User: The target is a VapB-type antitoxin from Vulcanisaeta.

Target sequence: MSIDIPEEIRRIVEEITINKLSDIKGKTETLSFVDSVIEELRKRGINLNDDLEAMVRPYIVDILWTLRKRGTVSMDDDLLHFSVTKQGS

Starting antibody Fv, numbered sequentially along each chain: VH: QVQLQQSGPRLVRPSQTLSLTCAISGDSISGIYPLWSWIRQSPSRGLEWLGRTYNQIIWLNDYAVSVKSRITVNPDTSRNQFTLQLNSVTPEDTALYYCAREVSKSLLSGLIRVDYWGQGTLVTVSS VL: QSALTQPASVSGSPGQSITISCTGTSSNIGFSDSVNWYQQHPDKAPKVLLYEATKRASGVSSRFSGSKSGNTASLTISGLQAEDQADYHCSSVTDNGRTVFGGGTKLTVL

The two are predicted to dock like this:
């Protein structure tokens, strides 16, 4: 059986992730950030069963890695910590 | 109902800088999924994508290789506008210029299309 | 020298079906389903007809259909009508995220 993140959930995860990243001030632990996105999803009433959460957590890390390649995020290769680039501030 | 309204001069001399502005209504320039693009059209080249600016926490750019050394696309968030600056123009830059909104399906996917076009501005490069 | 190759012109009679091809490479059309078709009438801006290779934009007739196989995408217009006479442009997105266009196809309805 193949289980993918539903497209609607993926977009909500992306929006929450970007919104939280815009508030980051300084170096941030990756796993703590991922936890904060999961908690915001739950706060909004998204029902994350274990299988869906297991897909969403690495997806959030993939967003960070993609933003690193674009220059928005500075991140260690081992993915333990990251910081956010601020433009013109 | 998104609208893109273009402005700028229609005649530019060779070696000068072509500058155009695109005003956005019905959407915010600062959304994470829209990409704000310039596309030109000529009889000899058809439609030619020039480049874009887009917001993913910081403002990013992608430019076509053919114009990368001469092009700048900038947002003006306070006016909800974006601009094209193309330096060192020649008569080969004579074209109908469009601003456009491209949209992506997700931050990770390359599923992008143009869903709104400006009215077009015919720019002639001639002495 | 467009990134995507389209026939320069295609013609058909009212009621017939025609197909316009758009051929690229594994780095664009072959890379993803981001293949789009735009219709452009004279003196007008293009408008999207199809996106993601097969999906019709809002308000577009089911006479317009799209497909993709390997590095080639196709637009098929069935039941040709006089108002279908226009230029048709394909586009795709490269593996580094840049938009590319075909050279355009002039459709004449005889």

All structures and shifts in binding here are computed, and none has been checked by measurement.

Heavy-chain Y33 rests against target R11 and hydrogen-bonds to E14. After Y33N, how well does the antibody bind?

Advisor: Probably far less well than before, so the start remains the template. The mutant cannot be placed reliably on the target. Asparagine may be too short to replace the ring and its hydroxyl.

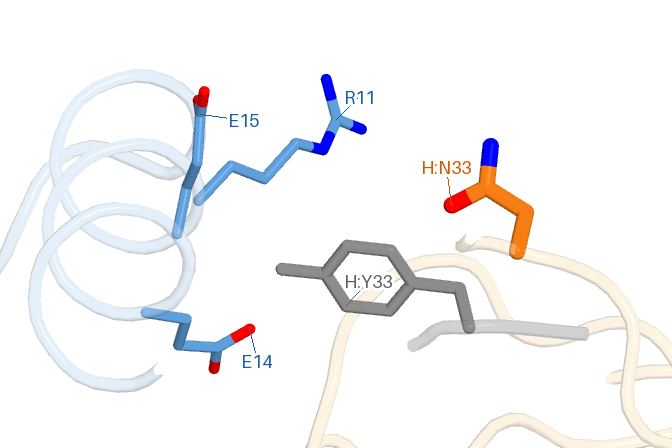
Heavy-chain Y33N, with the old side chain gray, the new one orange, and target R11, E14 and E15 blue. Dashes in these pictures mark polar contacts in a single prediction; the text follows the consensus of the predictions, so the two can differ.

User: Heavy-chain S104 only grazes target R11. Briefly: S104L and binding?

Advisor: It is predicted to improve, and this mutant becomes the template. Leucine just brushes target R70, too lightly to explain the gain.

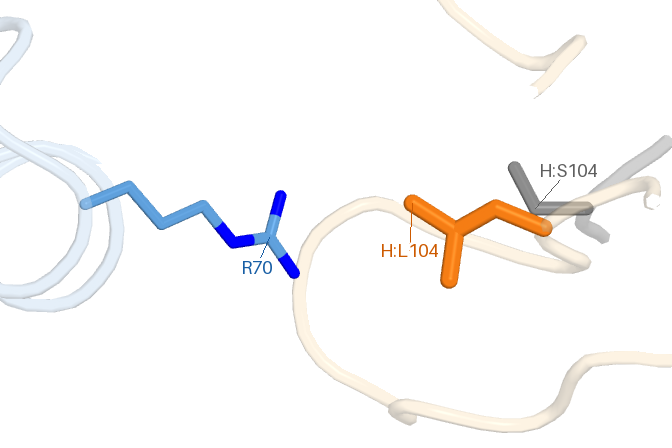
Heavy-chain S104L with target R70.

User: Heavy-chain L107 lies against target E14 and I18, and its backbone hydrogen-bonds to E14 and R70. Does L107A compromise recognition?

Advisor: Yes, severely in the prediction, so leucine stays. No dependable bound arrangement emerges. Alanine has the same backbone groups, which suggests that leucine's bulk is needed to seat the loop.

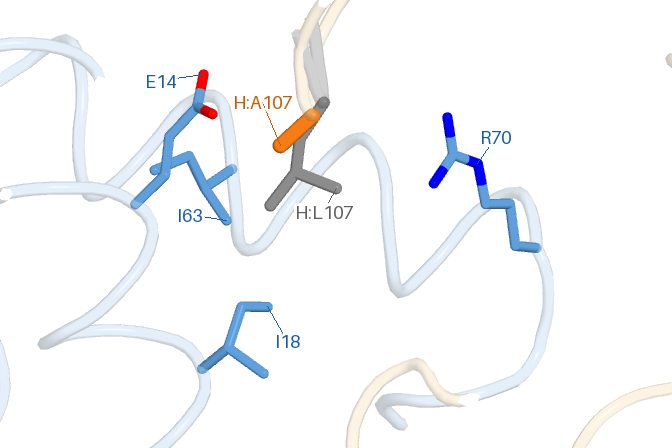
Heavy-chain L107A with target E14, I18, I63 and R70.

User: After heavy-chain L107R, at that same contact with target E14 and I18, how well does it bind?

Advisor: Probably far less well than the template, which stands. Again the placement is uncertain. Although target E14 is acidic, a positive charge may sit badly beside its neighbours I18 and R70.

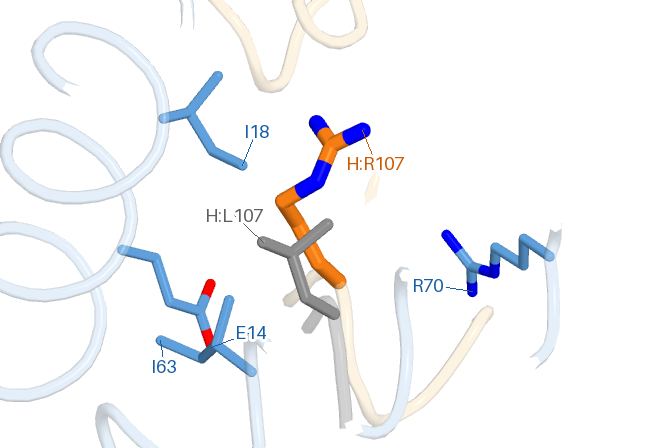
Heavy-chain L107R with target E14, I18, I63 and R70.

User: Heavy-chain W59 makes a backbone hydrogen bond to target Q87. What does W59Q do to binding?

Advisor: It is predicted to impair it greatly, and the change is dropped. There is no trustworthy complex to inspect, but the large ring may support the shape of CDR-H2.

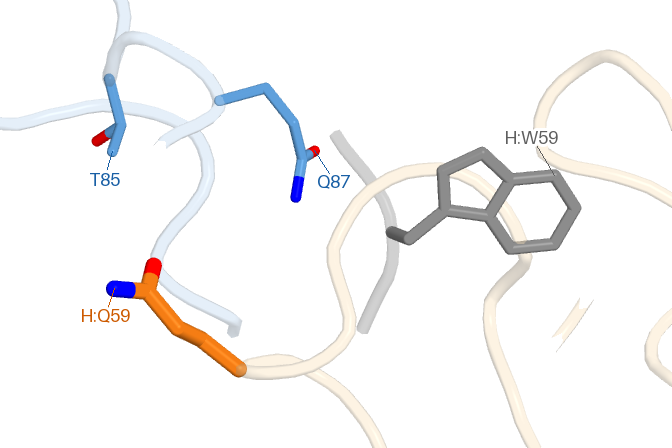
Heavy-chain W59Q laid onto the template's pose, with target T85 and Q87.

User: Light-chain G97, in CDR-L3, has no consistent target contact. Does G97E compromise recognition?

Advisor: No, predicted recognition improves greatly, and G97E joins the template. The glutamate forms a salt bridge with target R70, a new charge pairing that likely drives the gain. Heavy-chain Q56 also picks up target L67, while heavy-chain L108 leaves target T66.

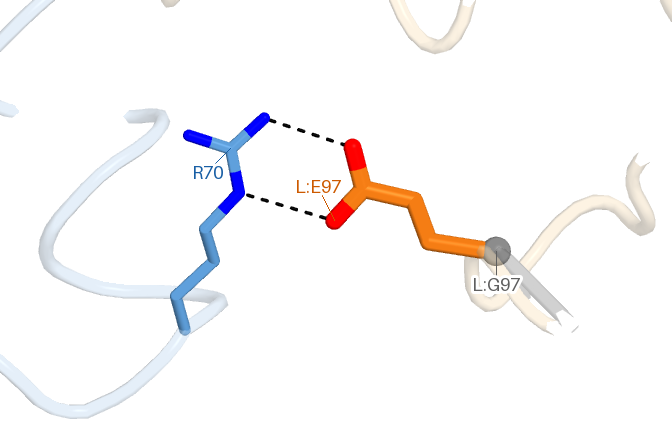
Light-chain G97E with target R70.

User: Heavy-chain L107 contacts target E14, I18 and R70. After L107K, how well does it bind?

Advisor: Probably much less well, so the template keeps leucine. Lysine retains only the backbone bond to target E14. Losing the nonpolar contact with target I18 and bringing positive charge near R70 are plausible causes.

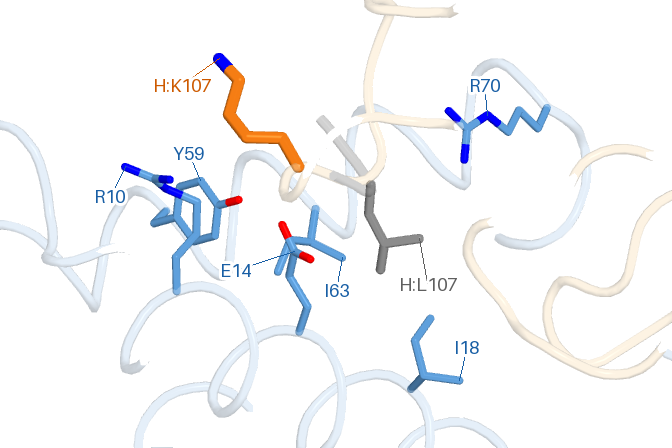
Heavy-chain L107K with target E14, I18, I63 and R70.

User: Heavy-chain I57 nestles among target I18, L21 and T72. Briefly: I57V and binding?

Advisor: The prediction improves, and I57V is carried forward. Valine keeps those contacts and adds target S22, while heavy-chain L60 reaches target G71. A branched side chain one carbon smaller may let CDR-H2 settle closer.

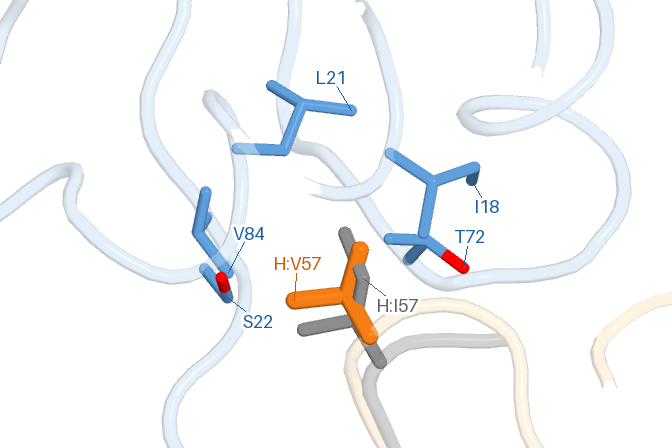
Heavy-chain I57V with target I18, L21, S22 and T72.

User: Heavy-chain I58 leans on target T72, T85 and Q87. Does I58Q compromise recognition?

Advisor: Yes, modelled recognition suffers, and isoleucine stays. Glutamine hydrogen-bonds to the backbone of target T85 and Q87 but gives up packing against T72 and T85. Heavy-chain Y54 and Q56 lose contacts too. The new bonds apparently cannot repay the lost fit.

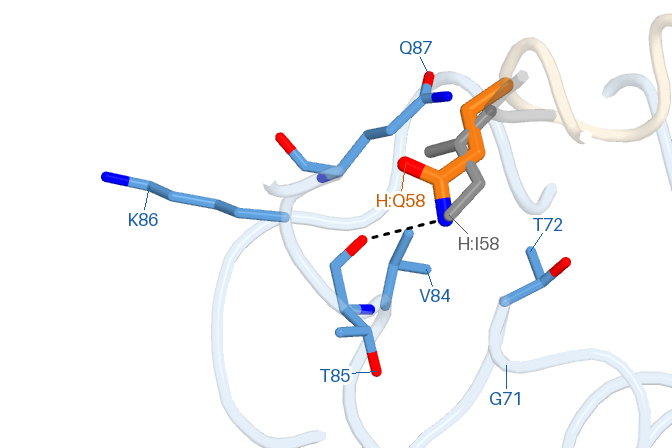
Heavy-chain I58Q with target T72, T85 and Q87.

User: Heavy-chain L107 still sits against target E14 and I18. After L107Q, how well does it bind?

Advisor: Probably less well, so the template is unchanged. Glutamine preserves leucine's contacts and adds a hydrogen bond to target R70, but heavy-chain Y54 loses target R70 and heavy-chain L60 loses target G71. Being neutral and near leucine's size may explain why it costs less than alanine, arginine or lysine, though burying an amide likely carries a penalty.

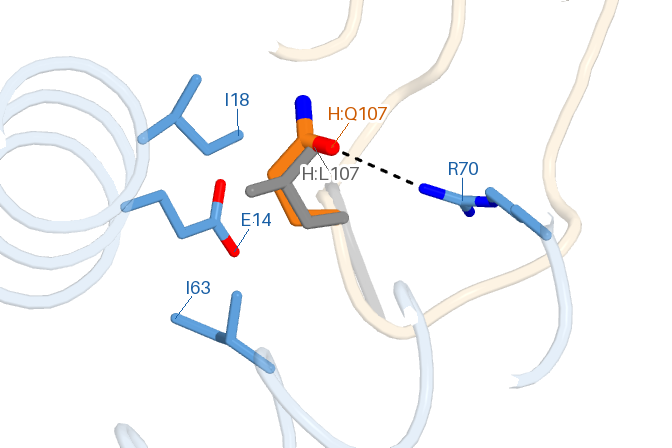
Heavy-chain L107Q with target E14, I18, I63 and R70.

User: Heavy-chain W59 holds target Q87 through a backbone bond. Briefly: W59N and binding?

Advisor: A large loss is predicted, and tryptophan stays. Asparagine hardly reaches target Q87, and the antibody shifts. New contacts form elsewhere, but heavy-chain Q56 lets go of target L67, R70 and T72. As with glutamine, this suggests that an amide cannot brace the loop as the ring does.

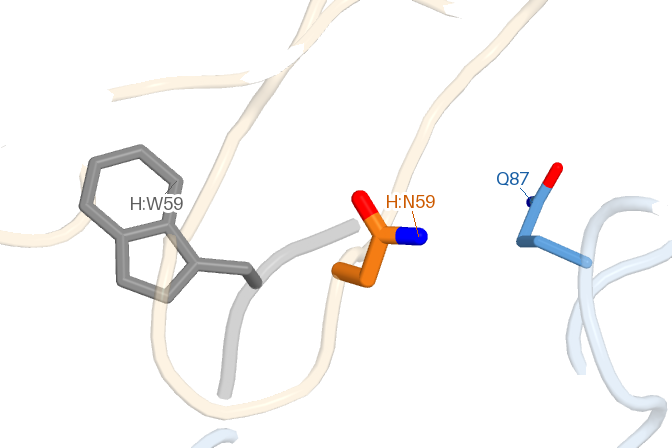
Heavy-chain W59N with target Q87, the template laid onto the mutant's pose.

User: Heavy-chain L60 lies across target R70 and G71. Does L60N compromise recognition?

Advisor: Yes, recognition is expected to weaken, so the change is left out. Asparagine trades that packing for a hydrogen bond to target T72, and heavy-chain Q56 loses target L67 and its backbone bond to T72. Nonpolar coverage seems more useful here.

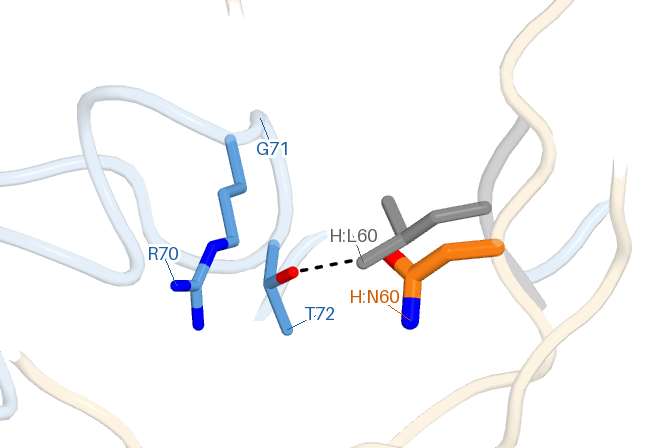
Heavy-chain L60N with target R70, G71 and T72.

User: Heavy-chain L108 meets target Y59, D62 and I63 on a helix. After L108Y, how well does it bind?

Advisor: Probably about as well as before, and the template keeps leucine. Tyrosine retains target Y59 and D62, while heavy-chain L107 takes over target I63, which may even out the exchange.

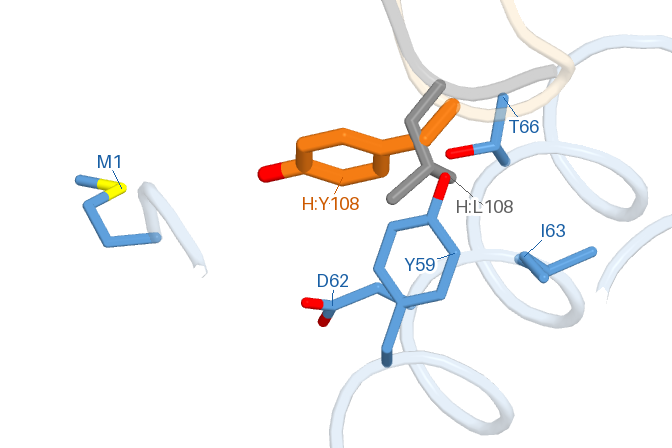
Heavy-chain L108Y with target Y59, D62, I63 and T66.

User: Heavy-chain V57 touches target I18, L21, S22 and T72. What does V57W do to binding?

Advisor: It sharply impairs predicted binding, so valine stays. Tryptophan reaches target V84 but loses I18, and heavy-chain Y54, L60 and K105 shed contacts. The ring is probably too bulky for the loops to sit as before.

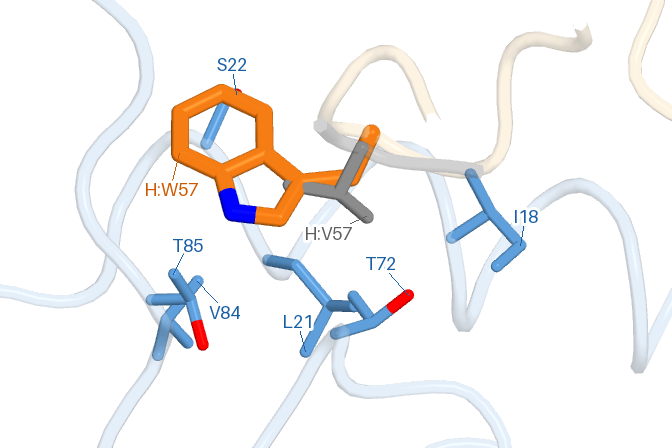
Heavy-chain V57W with target I18, L21, S22, T72 and V84.

User: Does heavy-chain V57F, at that same site beside target I18 and L21, compromise recognition?

Advisor: Yes, heavily in the prediction, and the template stands. Phenylalanine also swaps target I18 for V84, while heavy-chain Y54 and Q56 lose contacts. With valine ahead of isoleucine and both aromatics far behind, space appears limiting.

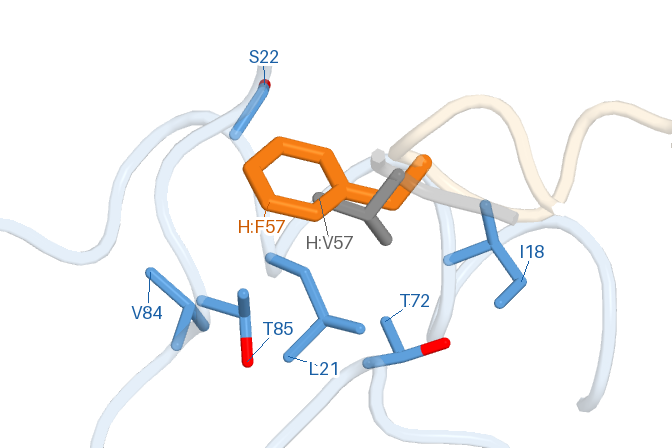
Heavy-chain V57F with target I18, L21, S22, T72 and V84.

User: Heavy-chain L60 covers target R70 and G71. After L60D, how well does it bind?

Advisor: Probably less well, so leucine remains. Aspartate makes no salt bridge with target R70 and merely skims T72, while heavy-chain Q56 and I58 lose contacts. Like asparagine, it seems too polar to replace leucine's packing.

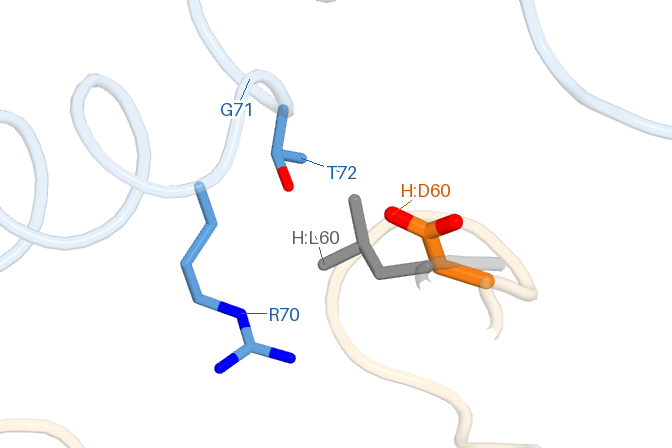
Heavy-chain L60D with target R70, G71 and T72.

User: Heavy-chain Q56 touches target L67, hydrogen-bonds to R70 and has a backbone bond to T72. Briefly: Q56E and binding?

Advisor: Computed binding weakens, and glutamine stays. Glutamate forms a salt bridge with target R70, but the T72 bond disappears, and heavy-chain Y54 and L60 come away from that arginine. Since light-chain E97 already pairs with it, more negative charge may add too little to offset those losses.

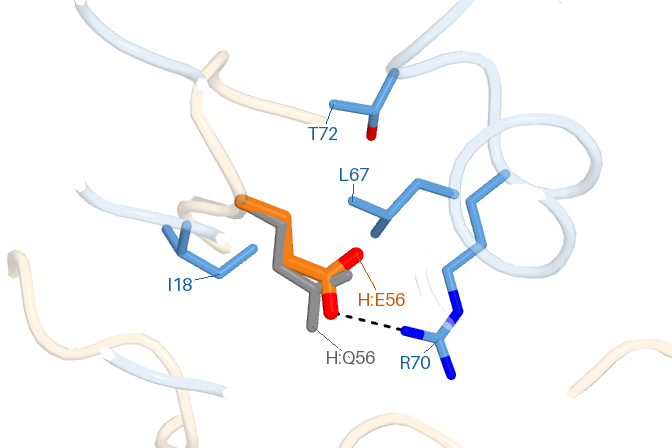
Heavy-chain Q56E with target I18, L67, R70 and T72.

User: Which design ranks highest overall, and what does this target want from a binder?

Advisor: The best carries heavy-chain I57V + S104L with light-chain G97E, and is predicted to bind far better than the start, with a confidently modelled interface.

Its sequence: VH: QVQLQQSGPRLVRPSQTLSLTCAISGDSISGIYPLWSWIRQSPSRGLEWLGRTYNQVIWLNDYAVSVKSRITVNPDTSRNQFTLQLNSVTPEDTALYYCAREVLKSLLSGLIRVDYWGQGTLVTVSS VL: QSALTQPASVSGSPGQSITISCTGTSSNIGFSDSVNWYQQHPDKAPKVLLYEATKRASGVSSRFSGSKSGNTASLTISGLQAEDQADYHCSSVTDNERTVFGGGTKLTVL

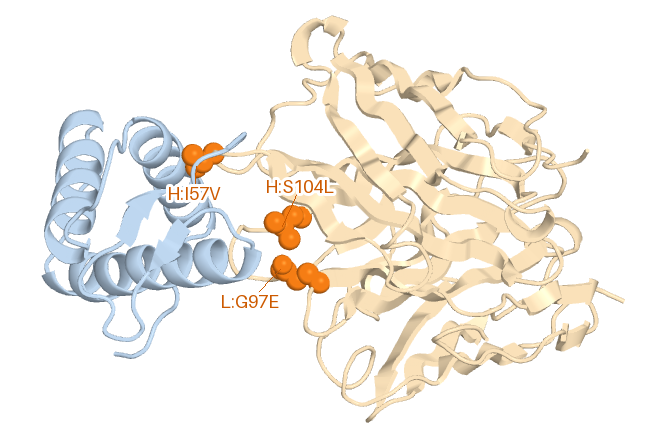
The whole final complex, target pale blue and antibody pale orange, with side chains that differ from the start as orange spheres.

The predictions favor a glutamate at light-chain 97 to pair with target R70, with heavy-chain Y54, neutral Q56 and nonpolar L60 around the same arginine. They favor compact valine at heavy-chain 57 against target I18 and L21, and leucine at heavy-chain 107 against target E14 and I18. Heavy-chain Y33 and W59 do best keeping their aromatic rings, and I58 its nonpolar branch. Leucine is preferred to serine at heavy-chain 104 for unclear reasons, while heavy-chain 108 accepts leucine or tyrosine.

In the heavy chain, they argue against aromatics at 57, alanine or positive charge at 107, and amides in place of the rings at 33 and 59. They also disfavor the polar or acidic replacements at 56, 58, 60 and 107, where even a new hydrogen bond or salt bridge comes with lost packing and weaker predicted binding.